# Designing a minibinder against a Spirosomataceae nucleic acid-binding protein

The target is a nucleic acid-binding protein from Spirosomataceae, possibly a single domain of it. The site is a mostly helical surface where aromatic and leucine side chains lie alongside polar ones.

Target sequence: MILIDTSILIEYFRKQHKNKTLLFKLFSENESLAISVITKYELLIGSNQQQDLFWEFLLQQLTVISLDEAIIDETISIKKELKVKNNEIGLANMIIAAKARFNDFELATLNINHFNKVNRLRIVRI

Starting binder, 67 residues: MTREERRERGERLLEQAVAILSRELPPEAIEGFVERVLAELERTDSPIPMIPLDGIAQVLEEDEAAQ

The two are predicted to dock like this:
Amino acid sequence: MILIDTSILIEYFRKQHKNKTLLFKLFSENESLAISVITKYELLIGSNQQQDLFWEFLLQQLTVISLDEAIIDETISIKKELKVKNNEIGLANMIIAAKARFNDFELATLNINHFNKVNRLRIVRI
Amino acid sequence: MTREERRERGERLLEQAVAILSRELPPEAIEGFVERVLAELERTDSPIPMIPLDGIAQVLEEDEAAQ
């Protein structure tokens, strides 16, 4: 299973040539794509009424992974690891990294520089 | 996947998309969307979820341009 972040979804939404997006490639190569429930929040909080139609359909094609105590514990570990290295990243990104690392998912993102700071995280090569 | 399985999956996703779009879009926009998706399902090997999704993006752009 591949976990995707907000950057992948926004790229697809904004790009004119949809078949040149990473989301298109991921759907072509994989049967199962997932997002964090945090990613759902980020998409919908910035969305207008018509854009909600687009996101609602797309979200029906994805597995939405909830947030539980095990993921919070993993997020805390990541925060402490990054603080020691002075490499802190945002909370939403730490939660997404925690979901990928805890479940041994590959992470697909356009924000490689943020996520490559996290140890033991498998990132899909573009 | 057989052609029949592809068609059945495509039709199920199309029904989901129509249910969503019908809340905000007029029947003539829905008819145009349906015709385009069905044609693309037959014409291309694109991943099935991407065909209605791209169609929705196109409808949103057309509606924005009409404003």

Every structure and every effect on binding described here is predicted by computation, with nothing measured. Each variant is compared with the parent sequence, meaning the best design so far, and all replacements are in the binder.

## The helical face and the target's aromatic patch

The first variant combines p.Glu11Arg, p.Gln16Arg, p.Met50Pro and p.Asp63Glu, and it ranks far lower. No reliable binding pose emerges. In the parent, binder Met50 lies against target Tyr12, Leu23, Phe24 and Phe27, while binder Gln16 and Asp63 hydrogen-bond to target Gln61 and Gln50. Proline lacks methionine's reach and may distort the helix, though any of these replacements could contribute.

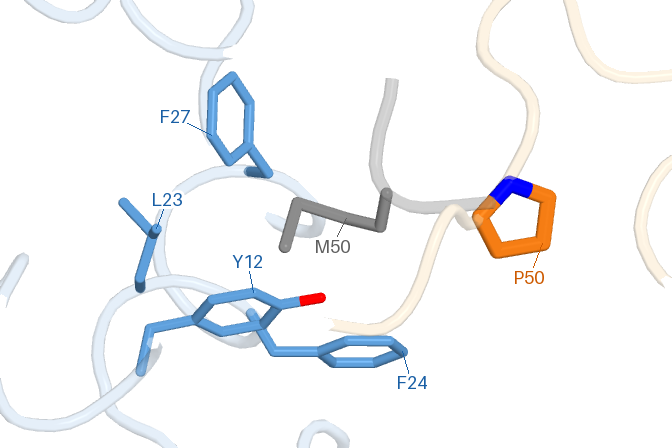
The p.Met50Pro replacement laid onto the parent's pose by target Tyr12, Leu23, Phe24 and Phe27, with the old side chain gray, the new one orange and target residues blue. Dashes in these pictures mark polar contacts in a single prediction; the discussion ignores those that don't recur across predictions.

With p.Leu13Tyr, p.Ile20Phe, p.Leu53Trp and p.Asp63Tyr, the design is a much poorer predicted binder. Binder Leu53 normally sits among target Tyr12, Phe54, Phe57 and Leu58. Tryptophan gives up Leu58 and makes a backbone hydrogen bond with Tyr12, while binder Tyr13 loses its packing on target Phe57. The whole binder shifts, suggesting that the added bulk does not fit the original arrangement.

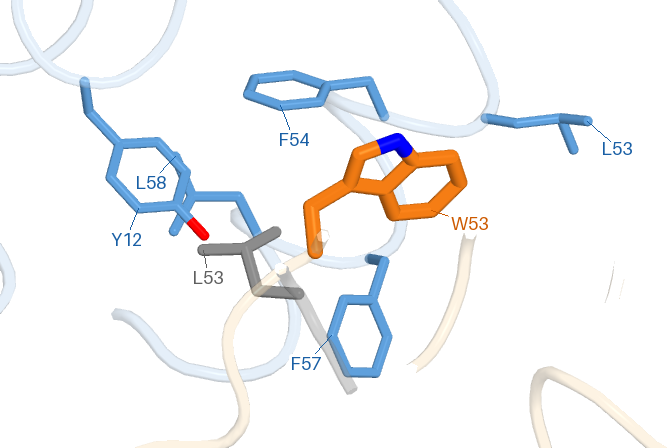
The p.Leu53Trp replacement with target Tyr12, Leu53, Phe54, Phe57 and Leu58.

Together, p.Ala17Ile, p.Leu21Trp, p.Met50Val and p.Ile56Trp are predicted to weaken binding greatly. The complex cannot be placed with confidence. The parent's Ala17 and Ile56 both touch target Phe57, and its Leu21 touches target Leu53, so larger side chains may crowd this face even though they are hydrophobic.

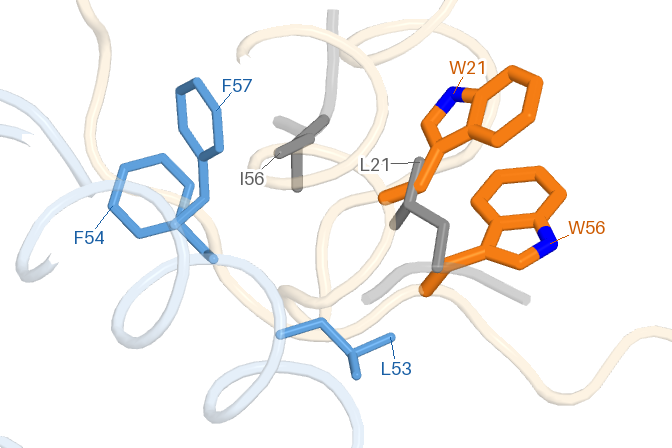
The p.Ile56Trp and p.Leu21Trp replacements overlaid on the parent's pose, beside target Leu53, Phe54 and Phe57.

A variant carrying p.Leu13Ile, p.Arg23Lys, p.Leu53Arg and p.Leu60Ala ranks far lower. It has no dependable pose. Arginine brings charge to binder position 53, whose neighbours are largely nonpolar, a plausible cost. The other replacements alter binder Arg23's salt bridge to target Glu56 and the packing at positions 13 and 60.

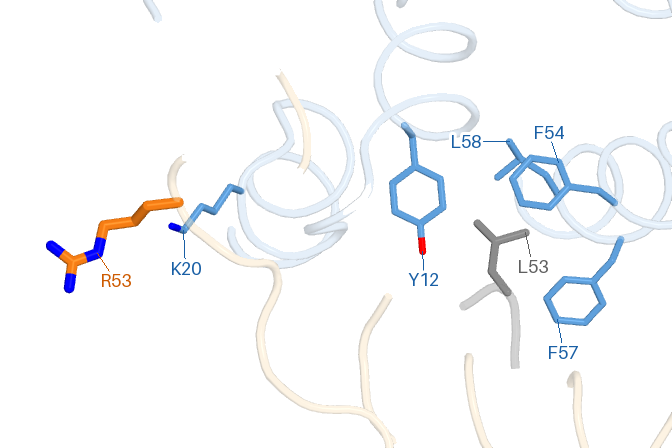
The p.Leu53Arg replacement on the parent's pose, with target Tyr12, Lys20, Phe54, Phe57 and Leu58.

The set p.Arg23Tyr, p.Glu24Thr, p.Met50Tyr and p.Leu53Val is expected to give a much weaker binder. Again the pose is uncertain. Tyrosine cannot keep the salt bridge to target Glu56, and both binder side chains facing target Tyr12 change shape at once.

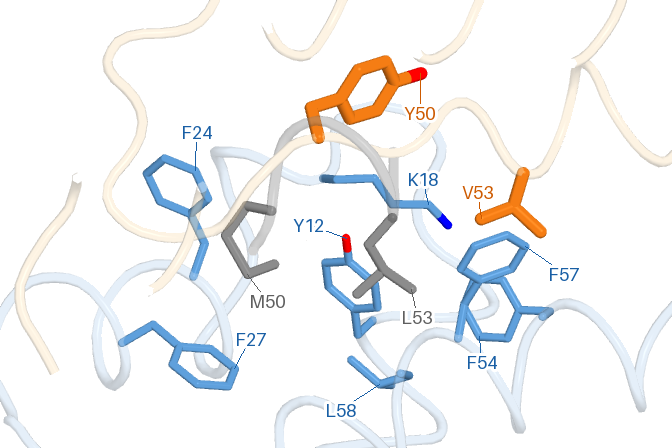
The p.Met50Tyr and p.Leu53Val replacements near target Tyr12, Phe24, Phe27, Phe54, Phe57 and Leu58.

## The glutamine edge and the neighbouring core

Pairing p.Glu24Leu with p.Pro52Val gives a better predicted binder. Binder Glu24 hydrogen-bonds to target Gln49 and rests against it and target Leu53. Leucine gives up the bond, keeps the packing and also reaches target Gln50. Binder Val52 touches target Phe57 as proline does, while binder Leu60 gains a backbone hydrogen bond with target Gln50. Better nonpolar cover or a more regular helix could explain the gain, but the two are not separated. This variant becomes the parent sequence.

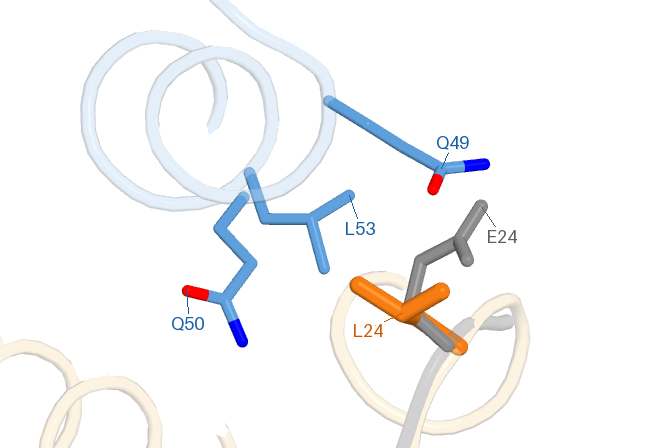
The p.Glu24Leu replacement beside target Gln49, Gln50 and Leu53.

On that new parent, p.Leu21Ala and p.Leu53Lys rank far lower. No convincing pose is found. Lysine would place a charge among target Tyr12, Phe54, Phe57 and Leu58, probably an expensive burial, and alanine shortens a side chain that starts out against target Leu53.

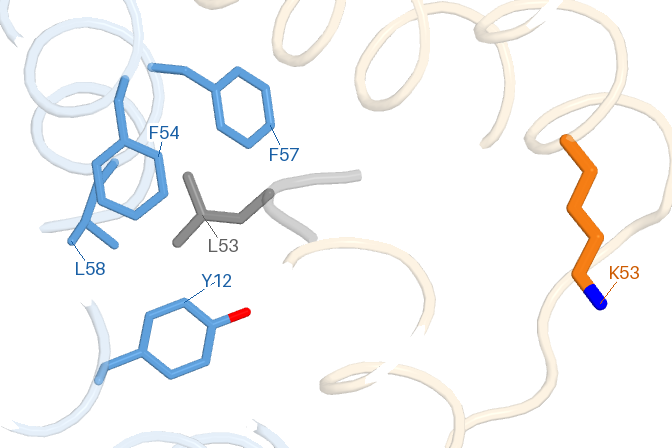
The p.Leu53Lys replacement superposed on the parent's pose, among target Tyr12, Phe54, Phe57 and Leu58.

Introducing p.Ile20Asn, p.Leu24Pro, p.Ile56Val and p.Leu60Met is predicted to weaken binding sharply. The placement is unreliable. Asparagine would offer a polar amide where binder Ile20 covers target Leu53, Glu56 and Phe57, and proline may disturb the binder's first helix.

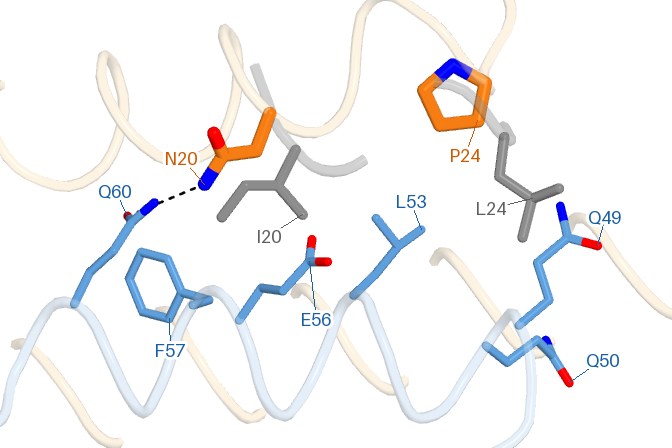
The p.Ile20Asn and p.Leu24Pro replacements near target Gln49, Gln50, Leu53, Glu56 and Phe57.

The variant with p.Gln16Asn, p.Ile20Tyr, p.Leu24Ile and p.Leu53Thr is a far poorer predicted binder. Binder Asn16 and Tyr20 hydrogen-bond to target Gln60, but the bond to target Gln61 and the salt bridge to Glu56 disappear. Binder Thr53 no longer reaches target Phe57, and Ile24 retains only target Leu53. The new bonds apparently fail to repay these losses.

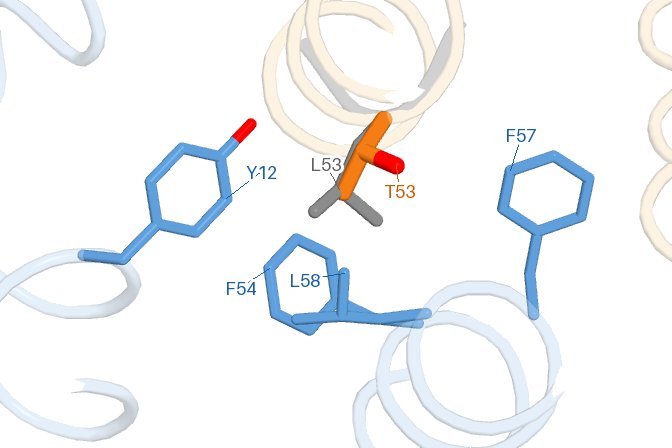
The p.Leu53Thr replacement with target Tyr12, Phe54, Phe57 and Leu58.

Next come p.Leu13Val, p.Gln16Asn, p.Leu53Met and p.Ala57Trp, which rank lower. Binder Met53 preserves leucine's contacts, and Trp57 adds target Phe13. However, the shorter binder Val13 and Asn16 both let go of target Gln61, which may outweigh the extra packing.

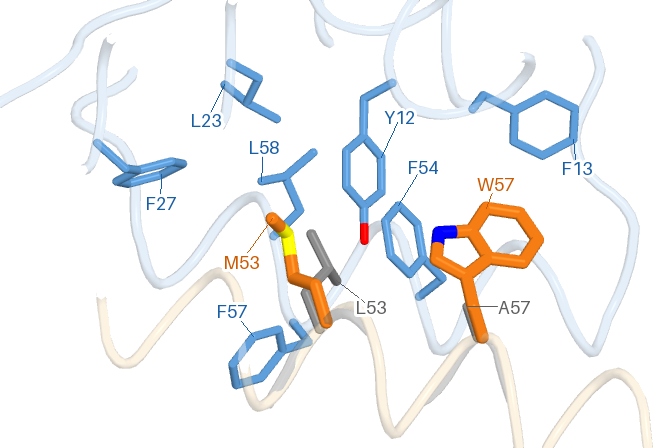
The p.Leu53Met and p.Ala57Trp replacements around target Tyr12, Phe13, Phe54, Phe57 and Leu58.

With p.Leu13Lys and p.Ile56Arg, the design is expected to be a much weaker binder. It yields no trustworthy pose. Both original side chains lie on target Phe57, and binder Ile56 also meets Phe54, so the likely trouble is charge on a hydrophobic surface.

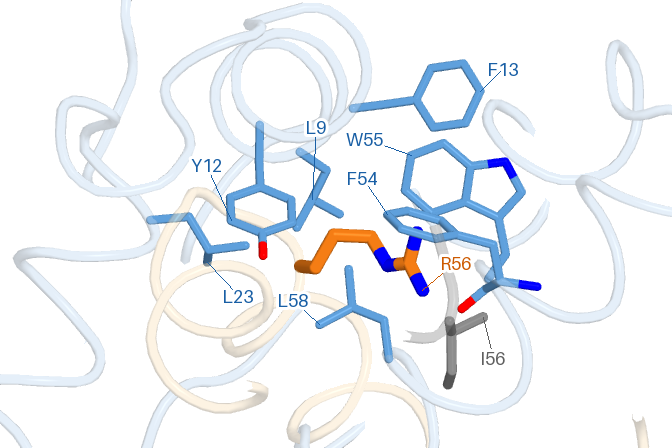
The p.Ile56Arg replacement laid onto the parent's pose, near target Leu9, Tyr12, Phe13, Phe54, Trp55 and Leu58.

The pair p.Leu60Thr and p.Asp63Tyr ranks about level with the parent sequence, which is kept. Both hydrogen bonds to target Gln50 vanish, and binder Thr60 only grazes the target, while binder Gln16 picks up target Phe57. These edge bonds therefore seem dispensable.

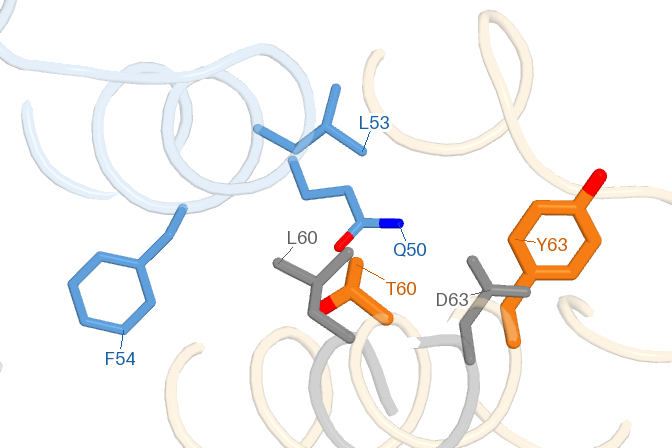
The p.Leu60Thr and p.Asp63Tyr replacements by target Gln50, Leu53 and Phe54.

Combining p.Leu21Phe, p.Arg23Tyr, p.Leu24Phe and p.Glu64Lys produces a far poorer predicted binder. Both phenylalanines touch target Leu53, but binder position 24 loses target Gln49 and Gln50. Binder Tyr23 makes no lasting contact in place of the salt bridge to target Glu56. Either loss could matter.

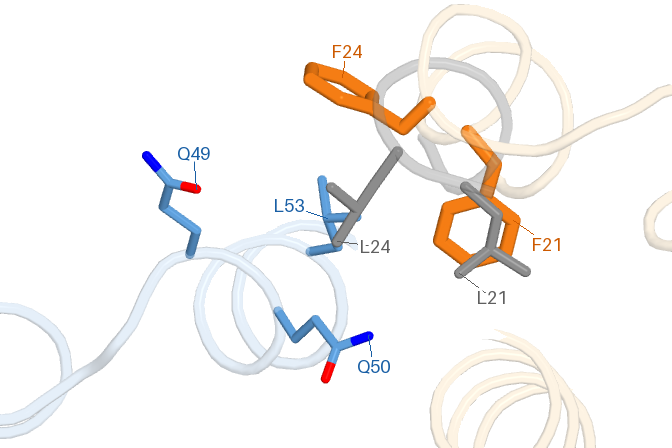
The p.Leu24Phe and p.Leu21Phe replacements beside target Gln49, Gln50 and Leu53.

## The binder's third helix and the pockets around target Tyr12

The replacements p.Leu24Asn, p.Leu53Phe, p.Leu60Tyr and p.Asp63Arg are predicted to weaken binding substantially. Binder Phe53 keeps leucine's partners and adds target Phe27, but binder Ala57 comes off target Phe54. Binder Asn24 retains only target Leu53, and the hydrogen bonds to target Gln50 go. More contact at one position does not ensure a better fit overall.

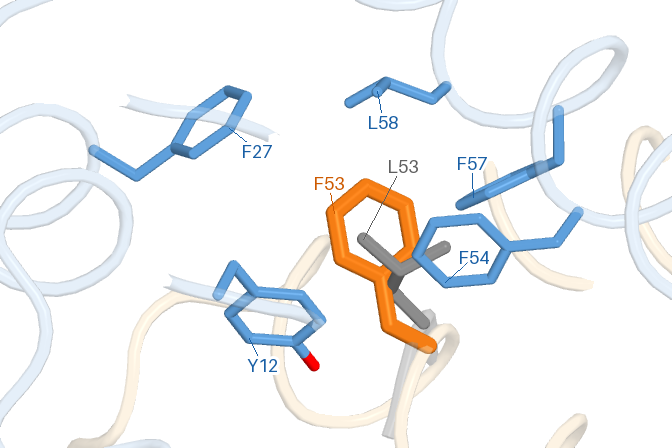
The p.Leu53Phe replacement among target Tyr12, Phe27, Phe54, Phe57 and Leu58.

A variant bearing p.Leu13Met, p.Leu21Phe, p.Pro49Val and p.Met50Lys ranks far lower. Its pose is unresolved. In the parent, binder Leu13 and Pro49 both touch target Gln61, and either change could disturb that fit. The clearest chemical mismatch is lysine at position 50, facing target Leu23, Phe24 and Phe27.

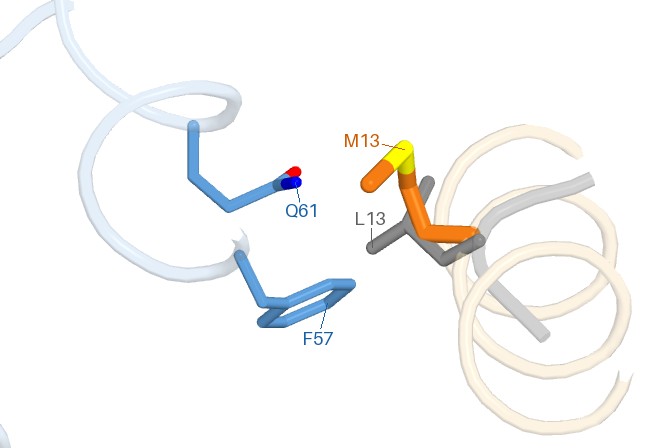
The p.Leu13Met replacement overlaid on the parent's pose, by target Phe57 and Gln61.

With p.Leu53Ala and p.Asp54Glu, predicted binding is essentially unchanged, and the parent stays. Binder Ala53 keeps target Tyr12 and Phe57 but loses Phe54 and Leu58, while binder Glu54 settles against target Lys18. That contact might compensate, or filling this pocket may matter less than avoiding a mismatch. The contacts do not decide between the two.

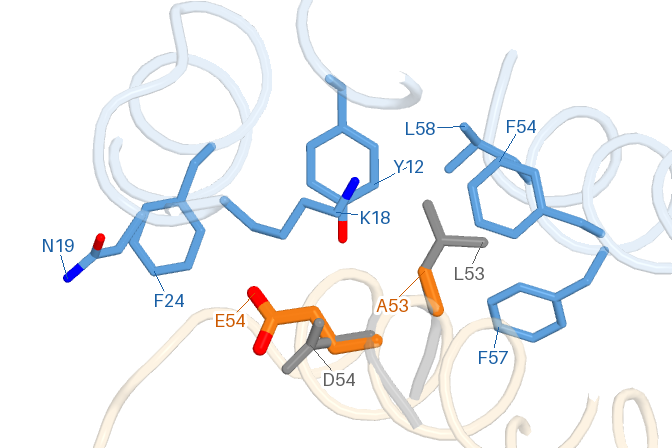
The p.Leu53Ala and p.Asp54Glu replacements with target Tyr12, Lys18, Phe54, Phe57 and Leu58.

The combination of p.Glu8Ala, p.Met50Leu, p.Ala57Gly and p.Glu64Ala ranks higher. Binder Leu50 meets the same residues as methionine, Gly57 draws back from target Phe54, and positions 8 and 64 make little or no contact. Binder Asp54 now packs against target Tyr12 and hydrogen-bonds to it, while binder Leu24 loses target Gln49. A subtle reseating may be responsible, but no single replacement can take the credit. This becomes the parent sequence.

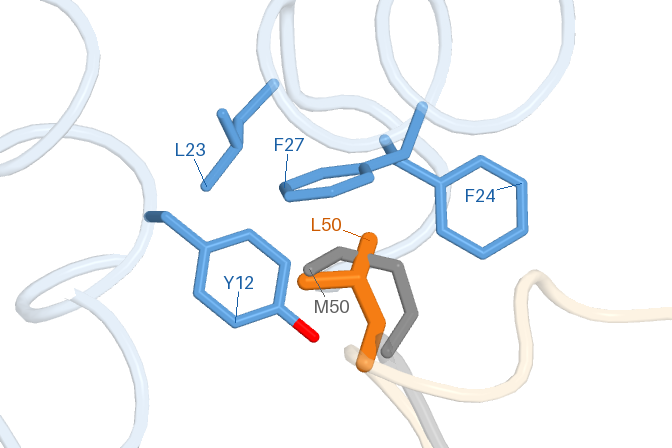
The p.Met50Leu replacement against target Tyr12, Leu23, Phe24 and Phe27.

Applying p.Asp45Glu and p.Leu50Met leaves the ranking about the same, so neither is kept. Binder position 45 stays clear of the target, methionine restores the same packing, and binder Asp54 loses target Tyr12. This suggests that neither Leu50 nor that hydrogen bond alone explains the previous gain.

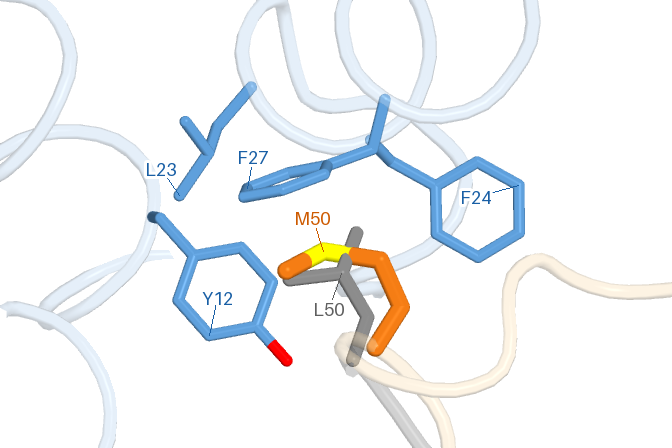
The p.Leu50Met replacement with target Tyr12, Leu23, Phe24 and Phe27.

## The whole interface

The best design carries p.Glu8Ala, p.Glu24Leu, p.Met50Leu, p.Pro52Val, p.Ala57Gly and p.Glu64Ala. It ranks far higher than the start, and its interface is predicted with confidence.

Final sequence: MTREERRARGERLLEQAVAILSRLLPPEAIEGFVERVLAELERTDSPIPLIVLDGIGQVLEEDAAAQ

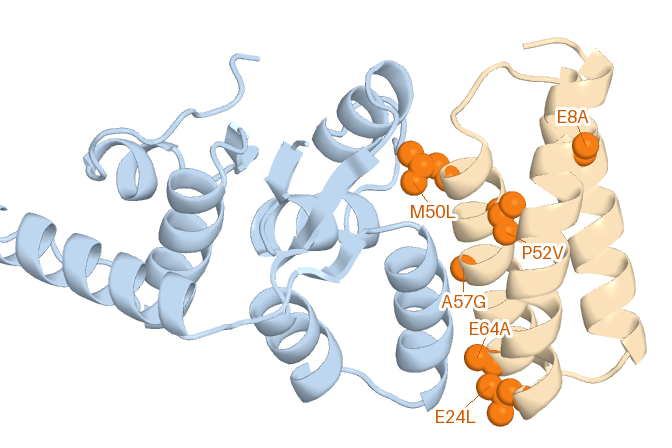
The final complex, with the target pale blue, the binder pale orange and side chains that differ from the start shown as orange spheres.

The predictions favor moderately sized hydrophobic side chains over the target's aromatic surface. Binder Leu13, Ala17, Ile20, Val52 and Ile56 surround target Phe57, and leucine or methionine at binder position 50 covers target Tyr12, Leu23, Phe24 and Phe27. Leucine suits binder position 53, although alanine is tolerated alongside Glu54.

Around this core, the favored design keeps binder Leu24 against target Leu53, binder Arg23 paired with target Glu56, and binder Gln16 bonded to target Gln61. Binder positions 60 and 63 appear more forgiving. The predictions argue against positive charge at binder positions 13, 50, 53 and 56, large aromatics crowded into the core, and new prolines in the contacting helices. Because these replacements always come in groups, each preference remains an inference.